# Designing a Nanobody Against an IS110 Family Transposase

The target is an IS110 family transposase from Lactobacillaceae, possibly a single domain of it.

Target sequence: MHVLGIDVSRGRSSCALLYDHRVVTEFPIVHNKSGLSNLQSVIKNDPGVLPIFETTGVYSRVLAQFFNDLGIAYLEINPLEASIRMAGLRRQKTDRSDAIRLALLGIN

Starting nanobody, numbered sequentially along the chain: QVQLQESGGGLVQPGGSLRLSCAASGDISRLFAMGWYRQSPGKQRELVATILSNLPPNHVYSVKGRFTISRENAKNAWYLQMNSLKPEDTGVYYCHAYSRGGRDSWGQGTQVTVSS

Predicted structure:
């Protein structure tokens, strides 16, 4: 299972690529042409990957539109559901980022 | 099949530096994510750093700020620069790569010992 957790922020995101439960890498993107081109490059090398992120409004809609325009399947999670499910992951007291925690929700 | 060969391990004093090298051969056209793991005594193997083949070379991931990964595409090689080394960095360091589609390859490991 290949999952790309995307922790969306104002005009940028932190991304975590996981194969099953193993962190392959993390990388940032900016929500501009260059940053989205880099995101597309990562997905092209791993076409089975499933992007996953919270529905956060204007900034997540940029990603949703990007994936829709490219015909890439993705998963948006309701913020309340994400908050509840991620709270359990945060209690494990690891140094894992929220991008990793989002990716783990997509595996589980 | 991809074969990975590490070099550059050894004994170093605390505060010193060491550069590890990984050379890849075989079916290297599909290499996607190249990196380094380490296994300290009594601990699980952990990711240290990763670099992707298809992003700009300054887009790297490293768990510790003292460690920097780089790649040299012409030689099918990548490197781990380790600075300000501490005894806790002692362990076996493995180069690792994912090929497109998620098949992975491991080196044999190189010992790094940080000791007075």
């Amino acid at each position: 299972m290949h999952v790309l957790g995307i922790d969306v922020s104002r005009g940028r995101s932190s991304c975590a690529l996981l194969y099953d439960h193993r962190v392959v890498t993390e990388f940032p993107i900016v929500h501009n042409k260059s940053g989205l081109s880099n995101l597309q490059s990562v997905i092209k090398n791993d076409p089975g990957v499933l992007p996953i992120f919270e529905t956060t409004g204007v900034y997540s809609r940029v990603l949703a539109q990007f994936f829709n325009d490219l015909g890439i399947a993705y998963l948006e999670i309701n913020p309340l559901e994400a908050s509840i499910r991620m709270a359990g992951l945060r209690r494990q007291k690891t140094d894992r980022s929220d991008a990793i925690r989002l990716a783990l929700l997509g595996i589980n | 099949q991809v074969q990975l060969q590490e070099s550059g391990g050894g004994l170093v004093q605390p505060g010193g530096s060491l550069r590890l090298s990984c050379a890849a051969s075989g079916d290297i056209s599909r290499l996607f994510a190249m990196g380094w793991y380490r296994q300290s005594p009594g601990k699980q193997r952990e990711l240290v750093a990763t670099i992707l083949s298809n992003l700009p070379p300054n887009h790297v991931y490293s768990v510790k700020g003292r460690f920097t990964i780089s790649r040299e595409n012409a030689k099918n090689a990548w490197y781990l620069q380790m600075n300000s080394l501490k005894p806790e960095d002692t362990g076996v360091y493995y180069c690792h790569a994912y090929s497109r589609g998620g098949r992975d390859s491991w080196g044999q490991g190189t010992q790094v010992t940080v000791s007075s």

Every structure here is computed rather than measured, as is every judgment of whether a change strengthens, weakens or preserves binding.

## CDR2 and the target's helix and strand

Step 1 changes the binder's Asn54 to Lys, Pro56 to Ile, Pro57 to Leu and Gly101 to Ser. Asn54 hydrogen-bonds to the backbone of target Ser41, Pro56 and Gly101 only graze the target, and Pro57 makes no steady contact. With these substitutions, the modelled complex seems far more loosely bound. No reliable binding geometry emerges. Removing both prolines may loosen CDR2, but no single change can be blamed.

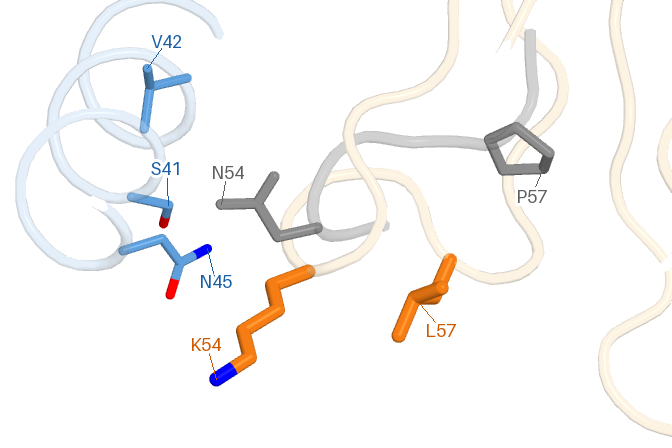
Asn54 to Lys and Pro57 to Leu near target Ser41, Val42 and Asn45, with old side chains gray, new ones orange and target residues blue. These views use one predicted model apiece and draw its polar contacts as dashes; only those that persist from model to model count as bonds in the text.

Step 2 returns to the starting design and changes only Leu52 to Ile. Leu52 rests against Thr25 on a target strand. The computed verdict is a probable large loss in affinity, and the binder finds no dependable placement. The two side chains are equally large and similarly hydrophobic, so shape is the likely issue: isoleucine branches closer to the backbone.

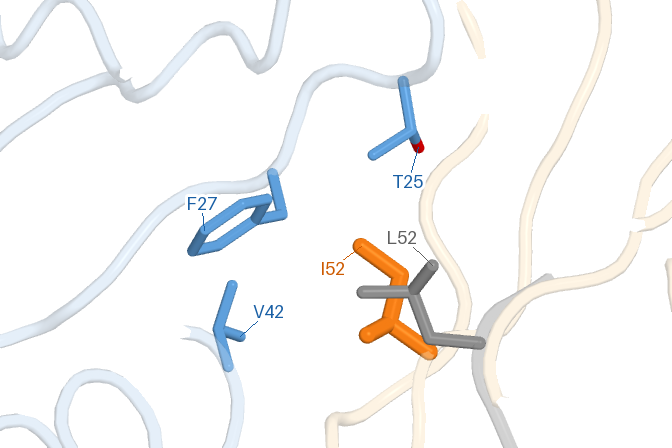
Leu52 to Ile beside target Thr25, Phe27 and Val42.

Step 3 changes Thr50 to Tyr, Leu52 to Phe, Asn54 to Ile and Tyr98 to Ala. Thr50 hydrogen-bonds to the backbone of target Val24, Leu52 meets Thr25, and Asn54 bonds to Ser41. Tyr98, in CDR3, lies against target Tyr19 and Val24 and bonds to Arg22. This variant is predicted to bind far less tightly than the running best, with no settled position. Two new rings may crowd the strand while alanine leaves a gap.

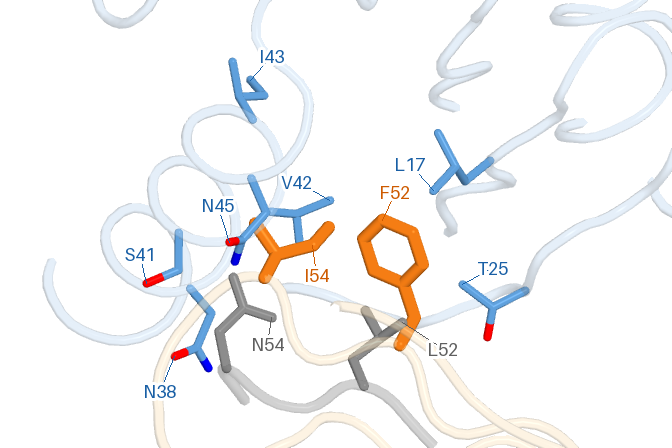
Leu52 to Phe and Asn54 to Ile, overlaid on the earlier pose, near target Thr25, Ser41 and Val42.

Step 4 changes Asn54 to Gly, Gly101 to Ser, Gly102 to Ser and Asp104 to Glu. Asn54 bonds to target Ser41, the glycines brush target His2, and Asp104 forms a salt bridge with target Arg22. The predicted complex seems much looser, and its arrangement is uncertain. One possibility is that CDR3 needs the backbone freedom that glycine provides.

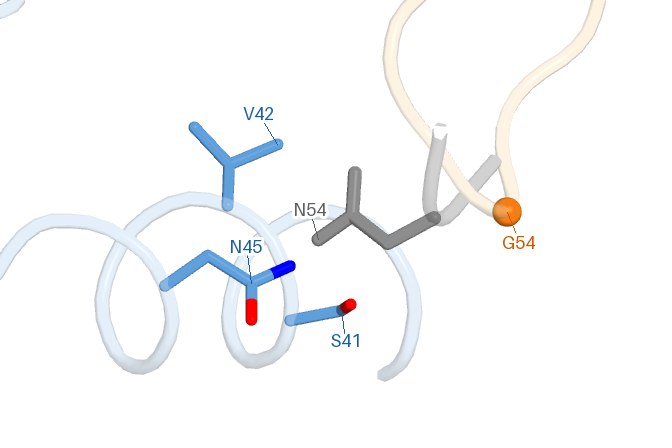
Asn54 to Gly near target Ser41, Val42 and Asn45.

Step 5 changes Ser53 to Ile, Asn54 to Gly, Leu55 to Ile and Asp104 to Glu. Ser53 has no steady partner, Asn54 and Asp104 engage target Ser41 and Arg22, and Leu55 nestles among target Phe27, Asn38 and Val42. The prediction is a probable large gain in affinity, and this variant becomes the running best.

Ile55 fills the same largely hydrophobic site between strand and helix, while Ile53 and Gly54 make no steady contact. The longer Glu104 keeps the salt bridge and also reaches target Tyr19. Binder Phe32 now touches target Val42, and framework Tyr37 bonds to Arg22, which loses its bond to Tyr98. The credit belongs to the set. Because step 4 shares the changes at 54 and 104, the contrast points to the two isoleucines, the retained CDR3 glycines, or both.

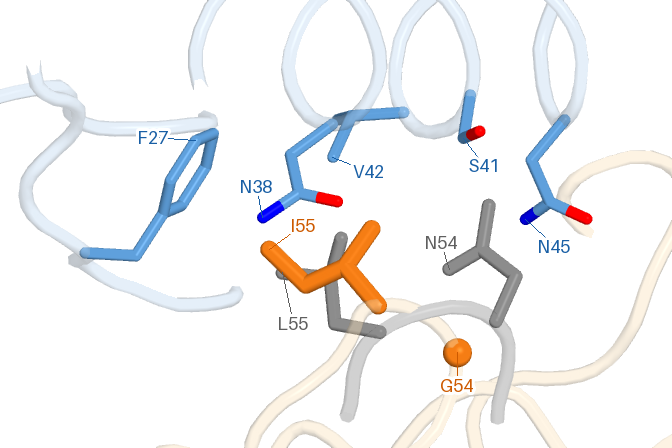
Leu55 to Ile and Asn54 to Gly beside target Phe27, Asn38, Ser41 and Val42.

## The loops around target Asn45

Step 6 changes Phe32 to Lys, Ile55 to Pro, His96 to Tyr and Tyr98 to Phe. Phe32, in CDR1, covers target Val42 and Asn45, Ile55 sits by Phe27, and His96 skims Arg22 and Val24. Tyr98 now hydrogen-bonds to target Tyr19 and Asn45. The variant is expected to bind far less tightly than the running best and cannot be placed reliably. Lysine brings charge to a hydrophobic contact and phenylalanine lacks tyrosine's hydroxyl, so either could contribute.

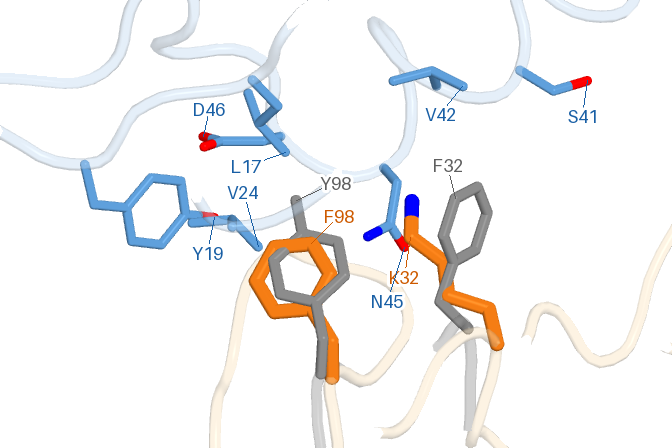
Tyr98 to Phe and Phe32 to Lys, overlaid on the earlier pose, near target Tyr19, Val24, Val42 and Asn45.

Step 7 changes only Gly101 to Ser. The backbone of Gly101 makes hydrogen bonds with target Asn45, including one to its backbone. With serine, the computed complex seems far more loosely bound. A bond to Asn45 survives, but the backbone-to-backbone link disappears. Glycine probably lets the loop adopt a favorable shape here, and the same substitution may have contributed in steps 1 and 4.

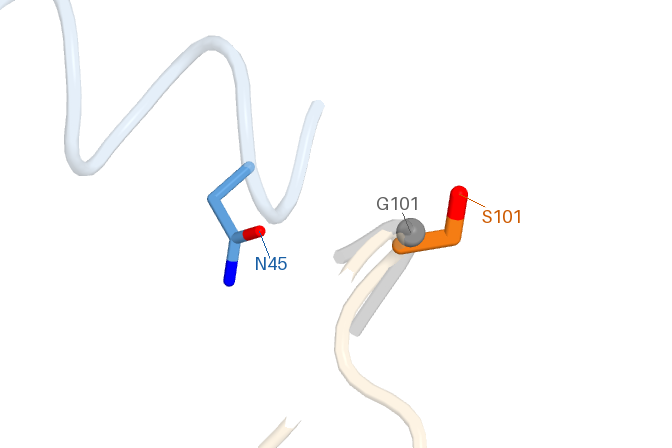
Gly101 to Ser beside target Asn45.

Step 8 changes Phe32 to Tyr, Ile55 to Leu, Tyr98 to Glu and Ser99 to Arg. Phe32 and Ile55 share target Val42, Tyr98 spans target Leu17, Tyr19 and Val24, and the backbone of Ser99 bonds to Asn45. The modelled result is probably a large loss in affinity, with no trustworthy docking. Exchanging a ring for a carboxylate against that nonpolar surface is a plausible cause.

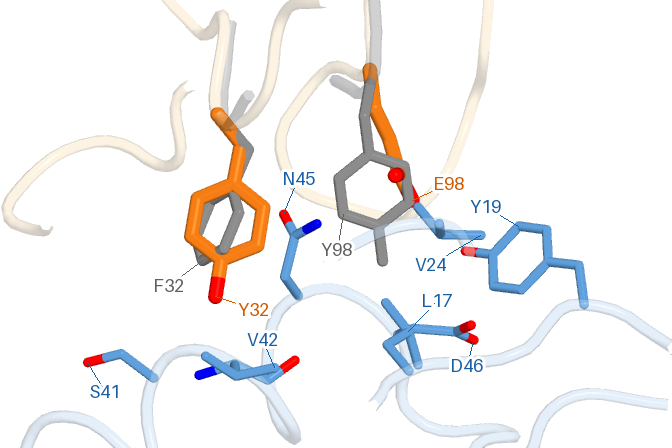
Tyr98 to Glu and Phe32 to Tyr, overlaid on the earlier pose, near target Leu17, Tyr19, Val24 and Val42.

Step 9 changes Thr50 to Ala, Leu52 to Tyr, Ser99 to Asn and Arg100 to Asn. Thr50 bonds to target Thr25 and Leu52 touches Phe27, while Ser99 and Arg100 lie by target Asn45. The variant is predicted to bind much more weakly than the running best, and its position is unresolved. Alanine cannot supply the threonine's side-chain bond, and tyrosine may be too bulky at 52.

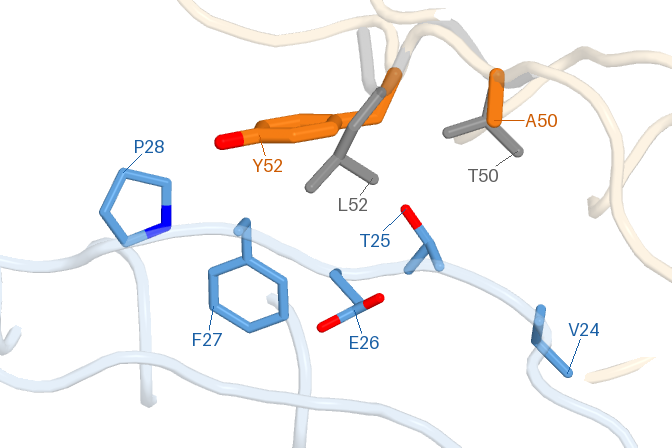
Leu52 to Tyr and Thr50 to Ala, overlaid on the earlier pose, along target Val24 to Pro28.

## CDR1 and its neighbors at the interface

Step 10 changes only Ala33 to Val. The alanine makes no steady contact with the target. With valine, the predicted complex seems more tightly bound, and this variant becomes the running best.

Val33 reaches target Val24, probably filling space that a methyl group leaves empty. The binder also shifts. Phe32 gains target Leu17, the backbone of Gly54 bonds to target Ser41, and His59 bonds to the backbone of target Glu26. In exchange, binder Tyr37 loses its hydrogen bonds to Arg22 and Val23, and Pro56 loses its bond to Asn38. A small addition can thus reseat a whole interface.

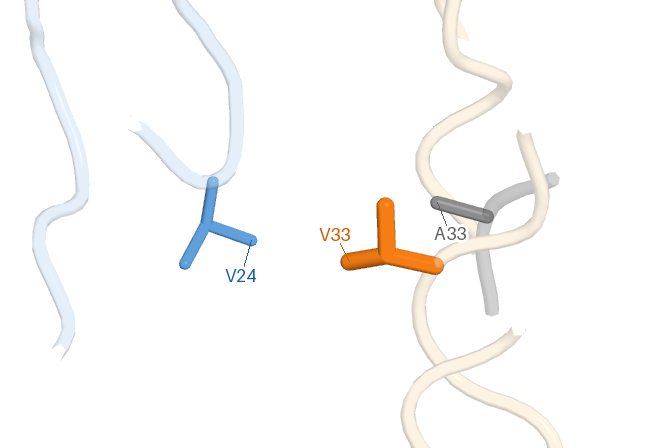
Ala33 to Val beside target Val24.

Step 11 changes Arg100 to Lys. The arginine leans on target Asn45. The computed reading is probably no real difference in affinity, so the running best keeps arginine. Lysine makes the same contact, which suggests that either long, basic side chain serves.

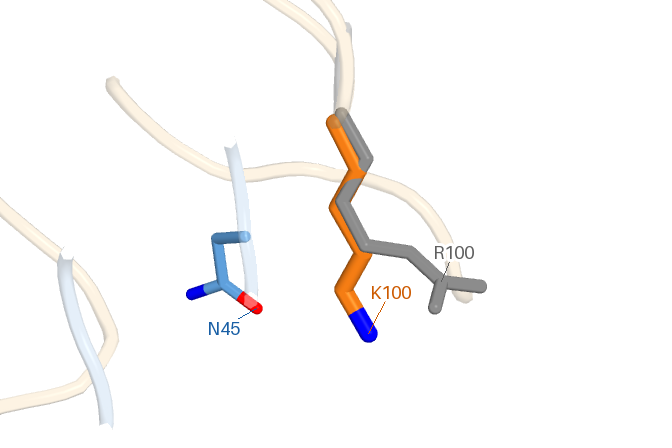
Arg100 to Lys beside target Asn45.

Step 12 changes Thr50 to Ser, Leu52 to Trp, Ile53 to Leu and Tyr98 to Phe. Thr50 and Leu52 meet target Thr25, Ile53 grazes Asn45, and Tyr98 once more bonds to target Arg22. The variant is expected to bind far less tightly than the running best and has no credible placement. Tryptophan may overfill the space at 52, though the lost hydroxyl at 98 is another candidate.

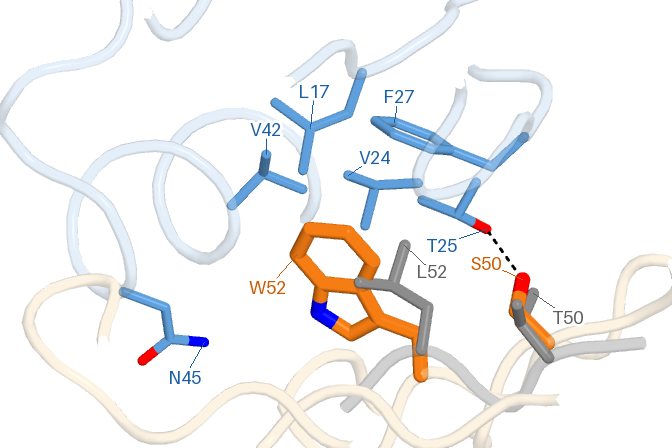
Leu52 to Trp and Thr50 to Ser near target Val24, Thr25 and Phe27.

Step 13 changes Phe32 to Ile, Leu52 to Thr, Pro56 to Leu and Arg100 to Pro. Phe32 spans target Leu17, Val42, Asn45 and Asp46, and Leu52 touches Thr25 and Phe27. Pro56 brushes target Asn38, and Arg100 rests on Asn45. The modelled complex seems far more loosely bound.

Ile32 keeps only Asn45, and Pro100 hardly reaches it. Thr52 bonds to Thr25 but leaves Phe27, and binder Ile55 loses Val42. New hydrogen bonds, including one from the Leu56 backbone to Asn38, apparently cannot repay the lost hydrophobic contact.

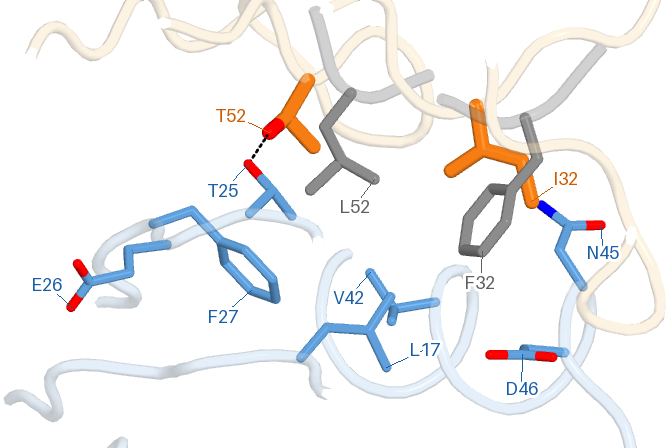
Phe32 to Ile and Leu52 to Thr among target Leu17, Thr25, Phe27, Val42 and Asn45.

## The tip of CDR2

Step 14 changes Gly54 to Asn, the starting residue. The glycine backbone bonds to target Ser41. The prediction is that affinity probably stays about the same, and the running best keeps glycine. Asn54 makes no steady contact, so the Ser41 bond appears dispensable, and Gly54 is unlikely to explain step 5 by itself.

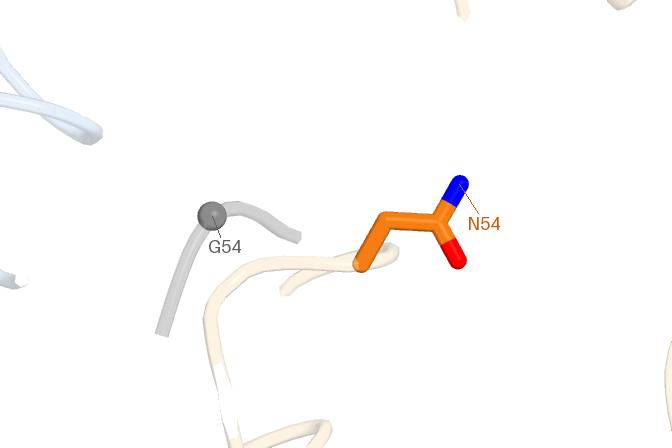
Gly54 to Asn, with the earlier binder overlaid on the new pose and no target residue close enough to draw.

Step 15 changes only Ile55 to Pro. Ile55 is wedged among target Phe27, Asn38 and Val42. The proline variant is predicted to bind far less tightly than the running best. Pro55 leaves all of these partners and touches Ser41 instead, while binder Phe32 loses Leu17 and Leu52 loses Thr25. Proline's short, rigid ring probably both vacates the site and distorts the loop.

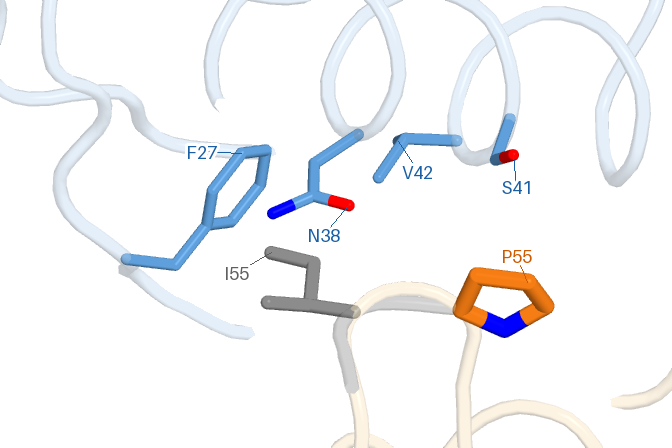
Ile55 to Pro near target Phe27, Asn38, Ser41 and Val42.

Step 16 changes Leu52 to Ile, Ile53 to Ser, Ile55 to Leu and Gly101 to Ser. Leu52 and Ile55 both touch target Phe27, Ile53 skims Asn45, and Gly101 pairs with the Asn45 backbone. The computed complex seems much looser. Leu55 preserves its position's contacts and Ser53 still skims Asn45, but Ile52 loses Phe27, Ser101 lets go of the target, and binder His59 loses Glu26 and Phe27. Ile52 and Ser101 are the likeliest causes, since each is unfavorable alone.

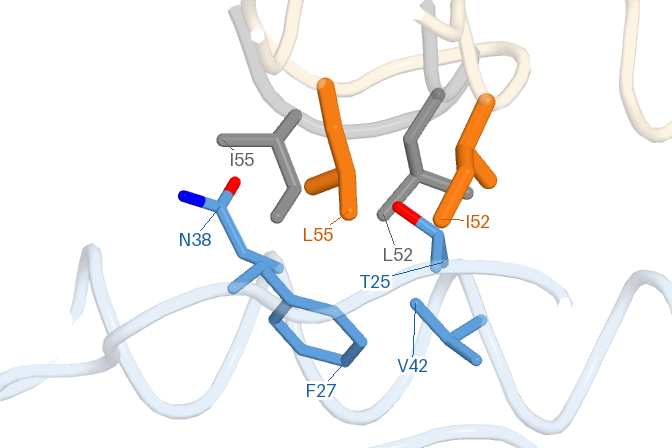
Ile55 to Leu and Leu52 to Ile beside target Thr25, Phe27, Asn38 and Val42.

Step 17 changes Ile55 to Phe, His59 to Leu, Tyr98 to Glu and Gly102 to Met. Ile55 occupies its site by target Val42, and His59 bonds to the Glu26 backbone while touching Phe27 and Pro28. Tyr98 covers target Tyr19 and Val24, and Gly102 grazes His2 and Tyr19. The forecast is a probable large loss in affinity, with no reliable pose. Several established contacts are disturbed together, so their effects cannot be separated.

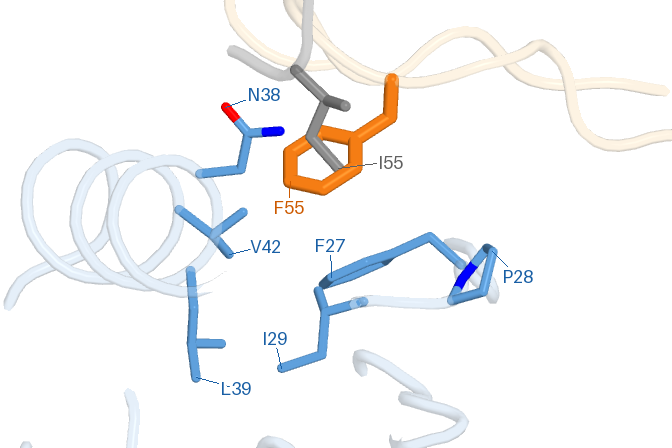
Ile55 to Phe among target Phe27, Asn38, Leu39 and Val42.

## CDR3 and the end of the target helix

Step 18 changes Phe32 to Thr, Ile53 to Gln, Gly101 to Tyr and Gly102 to Leu. Phe32 bridges target Leu17 and the helix, Ile53 and Gly101 adjoin Asn45, and Gly102 brushes His2 and Tyr19. The variant is expected to bind far less tightly than the running best.

Tyr101 keeps the backbone bond to Asn45, so that bond does not strictly require glycine, and it adds target Pro47. Leu102 gains target His2 and Asp46, and Gln53 has no steady partner. Thr32, like Ile32 earlier, retains only Asn45. Added contact at the rim seems unable to replace the aromatic ring.

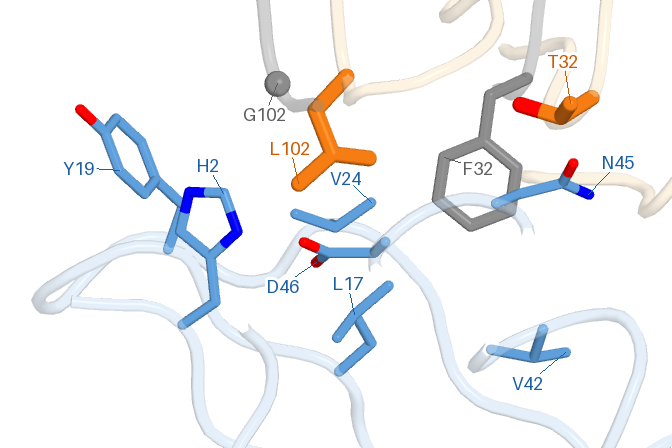
Phe32 to Thr and Gly102 to Leu near target His2, Leu17, Val42, Asn45 and Asp46.

Step 19 changes Leu52 to Thr, Arg100 to Asn, Gly101 to Asp and Glu104 to Asp. Leu52 touches target Thr25 and Phe27, Arg100 and Gly101 engage Asn45, and Glu104 pairs with Arg22. The predicted complex seems more loosely bound, though less drastically than in step 18.

Asp104 keeps the salt bridge, and Asn100 bonds to the Asn45 backbone. Thr52 bonds to Thr25 but gives up Phe27, while binder Thr50 loses Thr25 and Asp101 loses Asn45. These losses probably outweigh the new polar contacts.

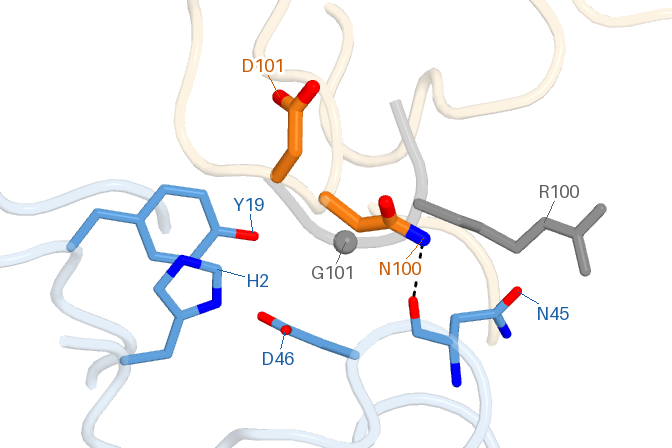
Arg100 to Asn and Gly101 to Asp near target His2, Tyr19, Asn45 and Asp46.

## What this target wants from a binder

The best design overall is the step 10 variant: QVQLQESGGGLVQPGGSLRLSCAASGDISRLFVMGWYRQSPGKQRELVATILIGIPPNHVYSVKGRFTISRENAKNAWYLQMNSLKPEDTGVYYCHAYSRGGRESWGQGTQVTVSS

It carries Ala33 to Val, Ser53 to Ile, Asn54 to Gly, Leu55 to Ile and Asp104 to Glu. Its interface is modelled with confidence, and it is predicted to bind far more tightly than the starting nanobody.

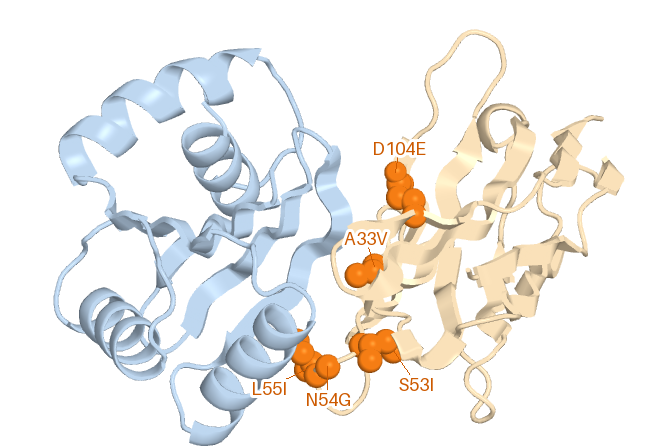
The final complex, with the target pale blue, the binder pale orange and side chains that differ from the start shown as orange spheres.

The predictions favor well-fitted hydrophobic side chains across the target's strands and helix. Single substitutions give the firmest support: valine at binder position 33 against target Val24, leucine at 52 against Thr25 and Phe27, and isoleucine rather than proline at 55 among Phe27, Asn38 and Val42. Phe32, over target Leu17 and Val42, and Tyr98, over Tyr19 and Val24, also appear important, although neither is tested alone.

Polar contacts surround these residues. The favored design pairs binder Thr50 with target Thr25, His59 and Tyr61 with Glu26, an acidic side chain at 104 with Arg22, and the Gly101 backbone with Asn45. Position 54 accepts glycine or asparagine, and position 100 accepts arginine or lysine.

The predictions argue most directly against isoleucine at 52, proline at 55 and serine at 101. Less directly, they discourage bulky rings at 52, removing the rings at 32 and 98, and trading hydrophobic contact for additional hydrogen bonds.